How can a small helical protein hold on to a surface where aromatic and aliphatic side chains lie among charged ones? Nonpolar groups gain from being covered, while charged groups need water or a polar partner. That is the problem posed by this strand-and-loop site on an ImmA/IrrE family metallo-endopeptidase from Zhihengliuella.

Target sequence: MLVKEAAKLDAEQVLNTYWDGNFPVDVNGIAKKMGVEVFDSILASDISGYIVKRPGEPAEIHVATDHVPTRKRFTVAHELGHFVERTTRAGDDDFGYVEKRGGKRTLQEFYADEFAGHVLMPQKDVDKMGREGKKPFEMAKAFGVSLDAMMVRLRRLHADA

The starting design is a 73-residue minibinder: MSEEEKRAAIRSGRAMARALASLDPESSEWRSLFRSLIILYARVSGLSPEVRRELVRIIEATTADAERRLAAR

Predicted structure:
């Protein structure tokens, strides 16, 4: 199974199980339902967030407290992607990931980005908004994501069509 | 500092320490997260002697752990 297909399937299962159907997607609420705690934290300026999981303890997602809400939302969705990949596919309960500028582009990072895109901007809702004539800026506002994230999402969905 | 603020600061320091323990001490990720721990210390150390003492213990333990792991290579 391709990594991007796995990320899509996992994101869809998370949404089907935990999402209340409202936009912006409440990724903090989803994380809590999955037993993952989310905190705003003071971090170095090049760090957007991190996740830590220890055996026998809940996972913790920490996001840079001074980031704007759209950026915080994406960071939580991305870290939740690491949690899902590690726990459901790798069977790992002891891990940490830090999101910094200039970080390595691993397969795990690619999975987490794909997962976040599918969670925050579900394909069926992107398609619906497109049929309604919404512009990318309007979609980004409705989903609660940056225009840059929305444009990346649209390009990836178009390439897959 | 309120009691809630003290608990939040200590929780954050402990979470960073746990994350640092799972990261390669030679990685840029480790360095950046360790810098975050130092920034937290700098912001709160003058506000509560209790929090300052605990963050010092966390920083020292984190540094010692990294040194042990590097020496084992």
């Amino acid at each position: 199974m391709l990594v991007k297909e796995a990320a899509k399937l996992d994101a869809e299962q998370v949404l089907n199980t935990y999402w209340d159907g409202n936009f912006p997607v409440d990724v903090n609420g989803i994380a809590k339902k999955m037993g993952v705690e989310v905190f705003d934290s003071i971090l170095a300026s090049d760090i957007s967030g991190y996740i830590v999981k220890r055996p026998g303890e809940p996972a913790e997602i920490h996001v840079a407290t001074d980031h704007v809400p759209t950026r915080k939302r994406f960071t939580v969705a991305h870290e939740l992607g690491h949690f899902v990949e590690r726990t459901t596919r790798a069977g790992d309960d002891d891990f940490g990931y830090v999101e910094k500028r200039g970080g390595k582009r691993t397969l795990q990072e690619f999975y987490a980005d794909e997962f976040a895109g599918h969670v925050l901007m579900p394909q069926k809702d992107v398609d619906k908004m497109g049929r309604e004539g919404k512009k990318p800026f309007e979609m980004a506002k409705a989903f609660g994501v940056s225009l840059d994230a929305m444009m990346v999402r649209l390009r990836r969905l178009h390439a897959d069509a | 500092m309120s009691e809630e603020e003290k608990r939040a600061a200590i929780r954050s320091g402990r979470a960073m320490a746990r994350a640092l323990a799972s990261l390669d001490p030679e990685s840029s990720e480790w360095r950046s997260l360790f810098r975050s721990l130092i920034i937290l210390y700098a912001r709160v150390s003058g506000l509560s002697p209790e929090v300052r003492r605990e963050l010092v213990r966390i920083i020292e333990a984190t540094t010692a752990d990294a040194e042990r792991r590097l020496a084992a290579r």

All structures here are predicted, and every verdict on binding is computed from their interfaces rather than measured. Each variant is built on the running best and compared with it.

What does S28A do in the binder's helix 2, where S28 rests against target K100?

Result: Predicted binding is sharply reduced, and the model cannot place the variant reliably. The serine hydroxyl may matter, perhaps for the local shape of the helix.

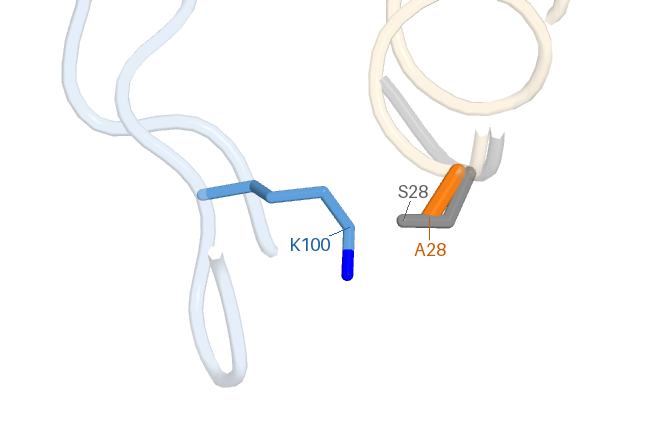
S28A overlaid on the earlier pose near target K100, with the old side chain gray, the new one orange and target residues blue. Throughout, dashed lines are the polar contacts of just the one model drawn; the description keeps to bonds found in a majority of the models.

How does S28T fare, keeping a hydroxyl on the residue beside target K100?

Result: It underperforms badly in silico, with no dependable binding arrangement. A hydroxyl alone is evidently not enough, and threonine's branch may fit poorly.

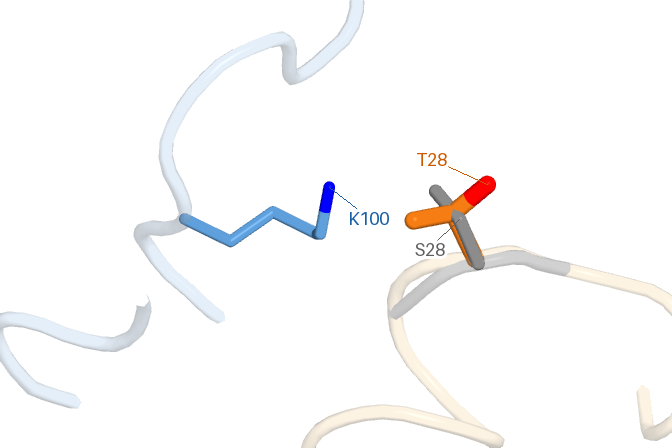
S28T overlaid on the earlier pose, beside target K100.

In helix 2, binder L33 sits against target I47, Y50 and V98. What happens with L33F?

Result: The variant is far less likely to bind, by the model, and its position is uncertain. A rigid ring may be too bulky for the space leucine fills.

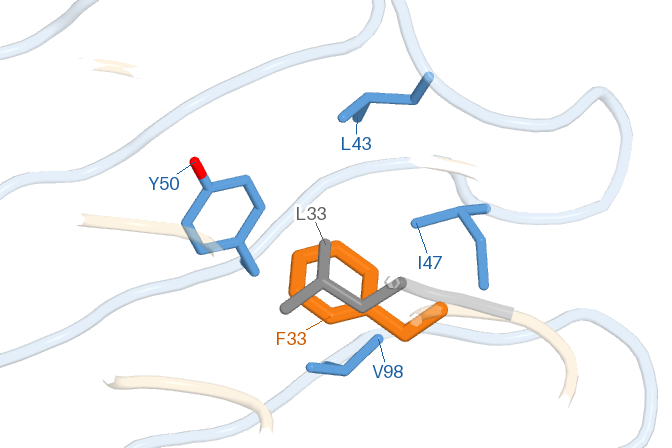
L33F with target L43, I47, Y50 and V98.

What about A15T in helix 1, where binder A15 touches target H62?

Result: The mutation is predicted to diminish binding greatly, and no trustworthy complex emerges. The helix may lie too close to the target's strands for a larger side chain.

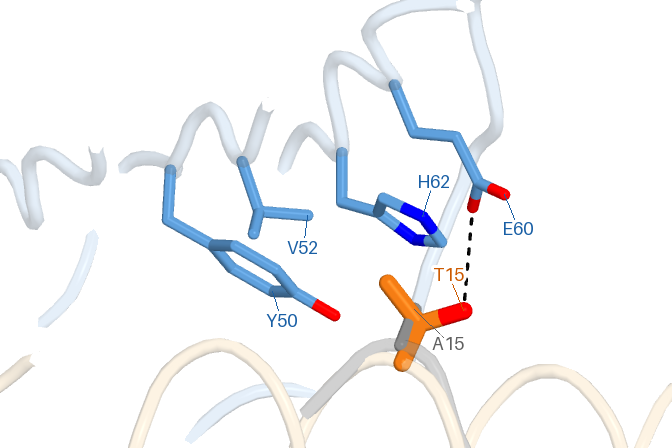
A15T with target Y50, V52, E60 and H62.

And A15N, which puts an amide in place of that methyl group next to target H62?

Result: Predicted binding falls steeply, again without a settled placement. Both threonine and asparagine add bulk and polarity, and either property could be responsible.

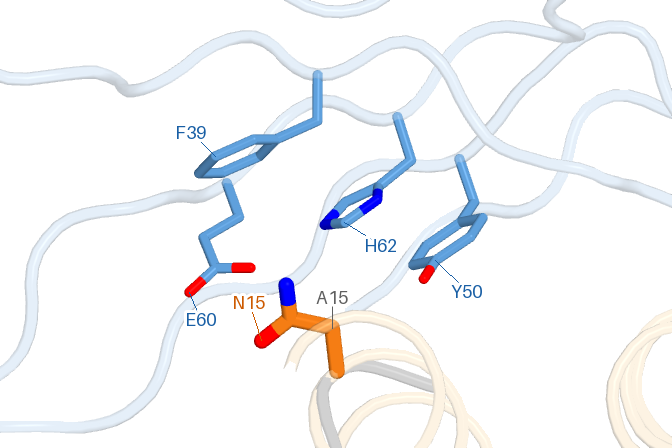
A15N overlaid on the earlier pose, with target F39, Y50, E60 and H62.

Binder R11, in helix 1, lies against the ring of target F39. What is the effect of R11L?

Result: The variant is much less likely to bind, by the model, which finds no convincing fit. Leucine may lack the reach or the flat, charged tip that suits an aromatic neighbor.

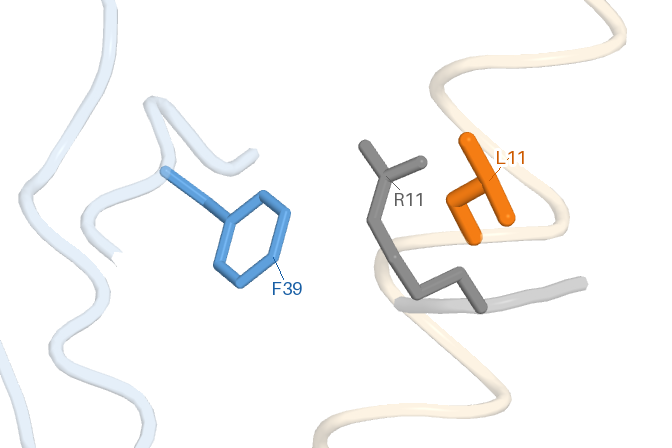
R11L beside target F39.

What comes of A19L in helix 1, where binder A19 meets target Y50 and V52?

Result: Predicted binding is greatly improved, and this variant becomes the running best. L19 keeps both contacts and adds target G96 and V98, although binder E29 loses touch with target K100. Leucine probably fills nonpolar space that alanine leaves empty.

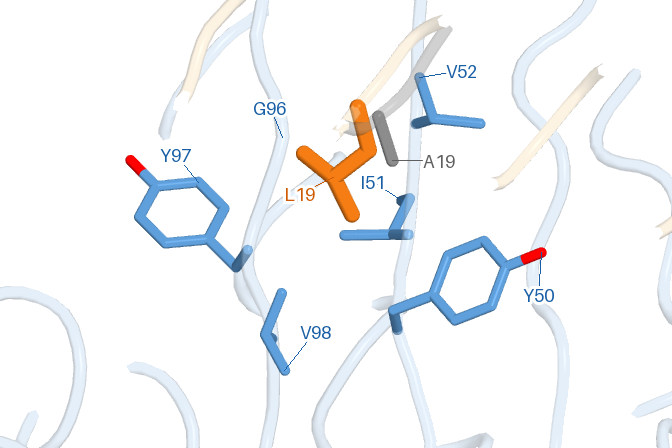
A19L with target Y50, V52, G96 and V98.

With L19 in place, how does R11K alter the binder's contact with target F39?

Result: It underperforms by a wide margin in silico. K11 still touches F39 and forms salt bridges with target E37 and E60, so the contacts do not explain the loss. Taken with R11L, this suggests that arginine's flat guanidinium group matters beyond its charge.

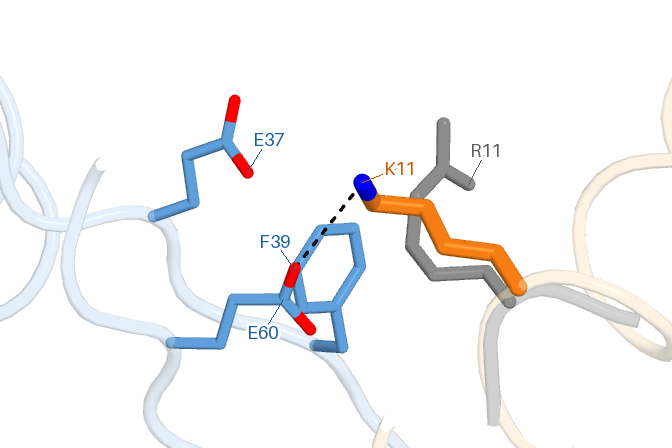
R11K with target E37, F39 and E60.

What if binder S28, the neighbor of target K100, becomes aromatic through S28F?

Result: Predicted binding is heavily reduced. F28 still touches K100, leaving no clear cause among the contacts. Since alanine and threonine also fare poorly, serine's particular combination of small size and polarity may be what counts.

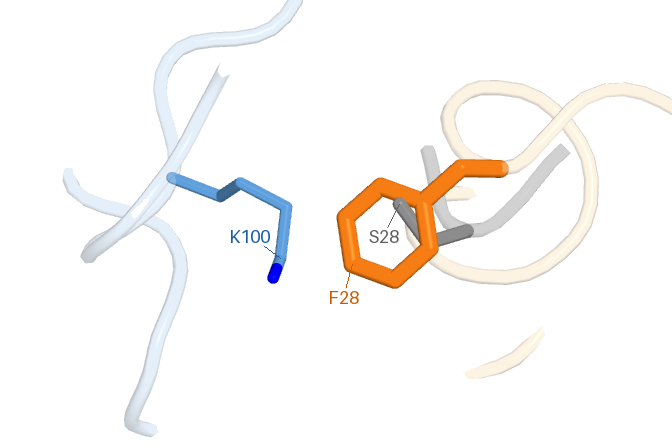
S28F beside target K100.

Binder A15 now touches target Y50 as well as H62. How does the nonpolar mutation A15V compare?

Result: This variant is far less likely to bind, by the model. V15 meets Y50 and V52 but leaves H62, and binder R18 loses its salt bridge to target E60. Size, more than polarity, seems to be the difficulty common to valine, threonine and asparagine.

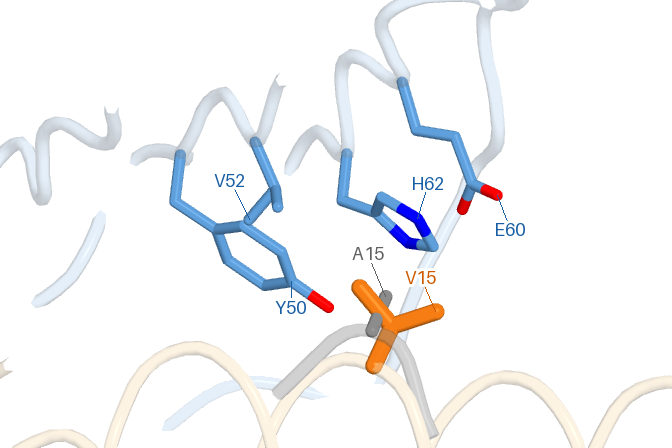
A15V with target Y50, V52, E60 and H62.

Binder S22, in helix 1, has no consistent partner on the target. What does S22L bring?

Result: It outperforms the running best in silico and takes its place, carrying L19 and L22 forward. L22 reaches target F95, and binder E29 regains contact with target K100. Covering the phenylalanine ring with a nonpolar chain plausibly accounts for the gain.

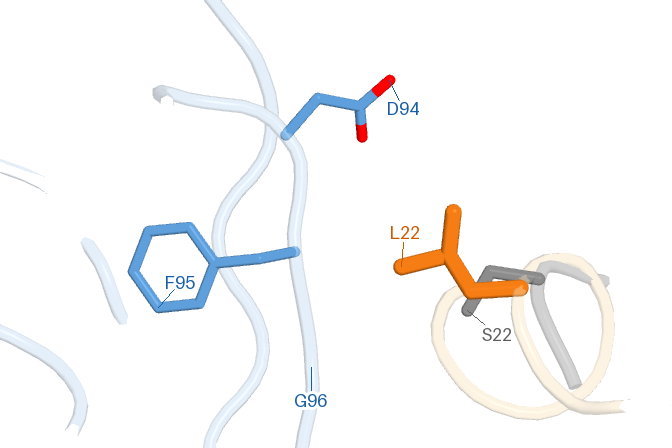
S22L with target D94, F95 and G96.

What follows from L22H, a polar ring in place of the leucine against target F95?

Result: The mutation is predicted to diminish binding. H22 keeps F95 and hydrogen-bonds to target D94, while binder L23 and S28 pick up target V98 and K100, respectively. An exposed hydrogen bond competes with water and may be worth less than leucine's nonpolar cover.

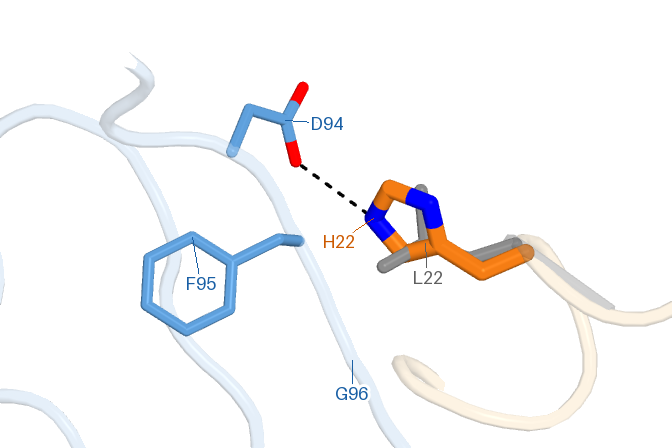
L22H with target D94, F95 and G96.

In helix 2, binder S32 hydrogen-bonds to target D46 and touches I47 and K100. How does S32L do?

Result: Predicted binding drops sharply. L32 remains against I47 and K100 but cannot make the hydrogen bond, which probably leaves D46 with a less suitable neighbor.

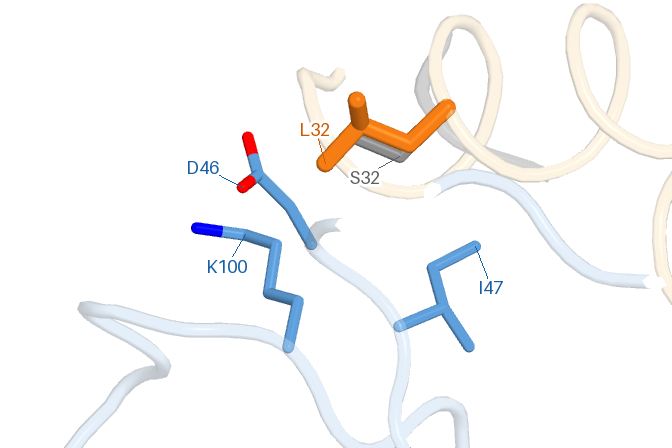
S32L with target D46, I47 and K100.

What about S32I, with a branch nearer the backbone, at the same spot among target D46, I47 and K100?

Result: It underperforms severely in silico. I32 retains only I47, while binder E29 loses target V98 and binder L33 loses I47. Both mutations at this position remove the hydroxyl and add bulk, so either change may hurt.

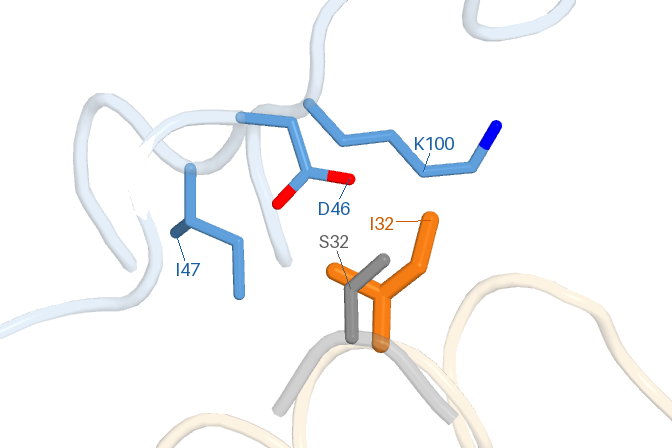
S32I with target D46, I47 and K100.

Binder E29, early in helix 2, leans on target V98 and K100. Where does E29P lead?

Result: The variant is much less likely to bind, by the model, and its docking is unresolved. Proline removes the long acidic side chain and constrains the backbone, possibly disturbing this end of the helix.

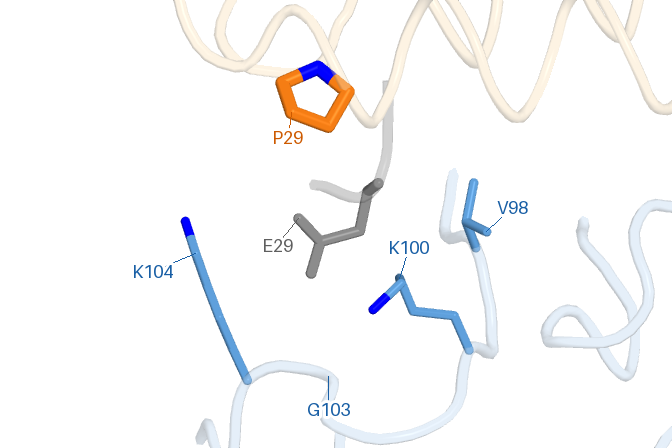
E29P overlaid on the earlier pose, with target V98, K100, G103 and K104.

What does T62V do in helix 3, where binder T62 makes no regular contact with the target?

Result: Predicted binding is essentially unchanged, and the mutation is not kept. V62 also stays clear of the target, though binder L40 now touches target I42. A swap of similar shape away from the interface probably matters little.

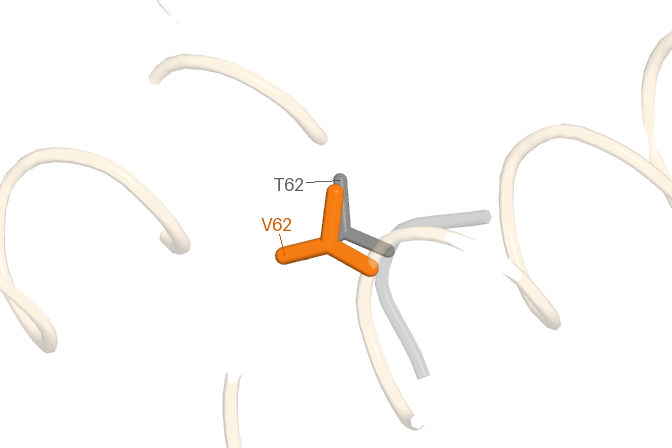
T62V, with no target residue near enough to be drawn.

Binder L19 nestles among target Y50, V52, G96 and V98. What is the effect of L19F?

Result: It is predicted to diminish binding substantially. F19 keeps those partners and adds target Y97, and binder M16 gains a backbone hydrogen bond with target Y50, but binder A15 loses its contact with Y50. The stiff ring may shift the helix out of its best fit.

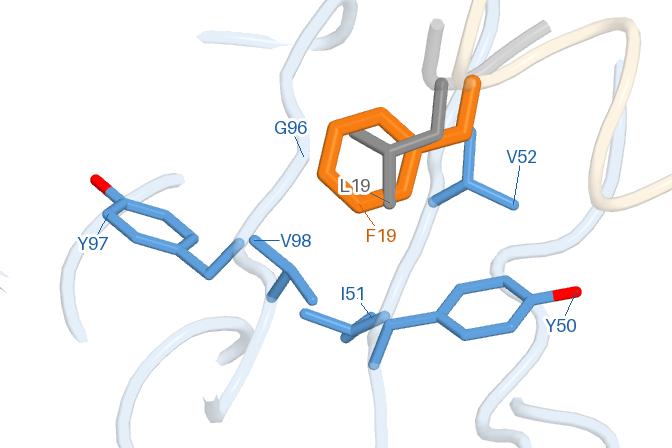
L19F with target Y50, V52, G96, Y97 and V98.

How does L19M fare, offering a flexible chain to the same target Y50, V52, G96 and V98?

Result: It performs about equally in silico, so leucine stays. M19 trades V52 for target Y97. Binder M16 gains the backbone hydrogen bond with Y50, and binder L23 and S28 touch target V98 and K100, respectively. This space seems to suit a medium-sized, nonaromatic, nonpolar chain.

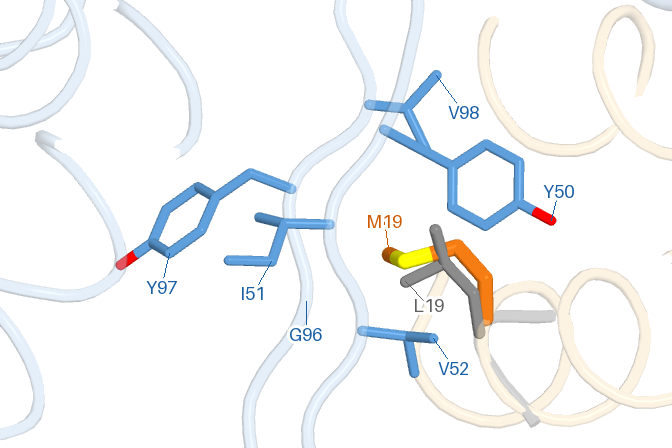
L19M with target Y50, V52, G96, Y97 and V98.

The best design overall carries A19L and S22L. It is far more likely to bind than the starting design, by the model, and its interface is predicted with confidence.

Final sequence: MSEEEKRAAIRSGRAMARLLALLDPESSEWRSLFRSLIILYARVSGLSPEVRRELVRIIEATTADAERRLAAR

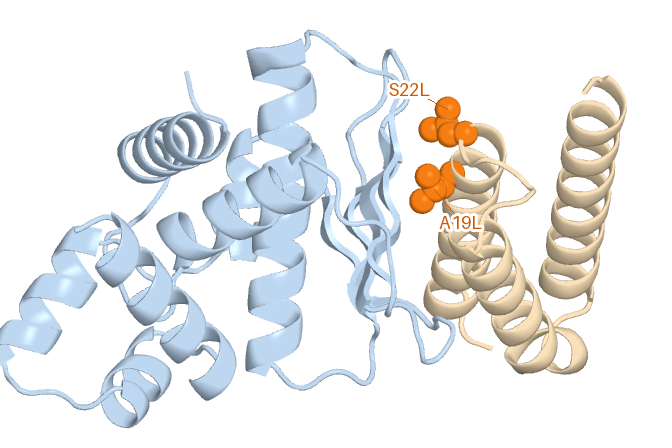
The final complex, with the target pale blue, the binder pale orange and side chains that differ from the start as orange spheres.

So what does this target want from a binder? The predictions favor nonpolar cover for its strands: leucine or methionine at binder position 19 against target Y50, G96 and V98, leucine at 22 against F95, and leucine at 33 against I47 and Y50. They also favor alanine at 15 beside target H62, arginine at 11 against F39, serine at 28, and serine at 32 for its hydrogen bond to D46. Glutamate is preferred to proline at 29, beside V98 and K100.

Other modelled contacts are untested by mutation. Binder R18 pairs with target E57 and E60, R35 pairs with D46, and S36 hydrogen-bonds to the A44 backbone, while binder M16, I39 and R43 touch target Y50, A44 and I42, respectively.

The predictions argue against phenylalanine at 19 or 33, added bulk at 15, bulky nonpolar chains at 32, and replacing R11 or S28. Extra contacts alone are a poor guide: the new salt bridges from K11 and the new hydrogen bond from H22 both accompany weaker predicted binding.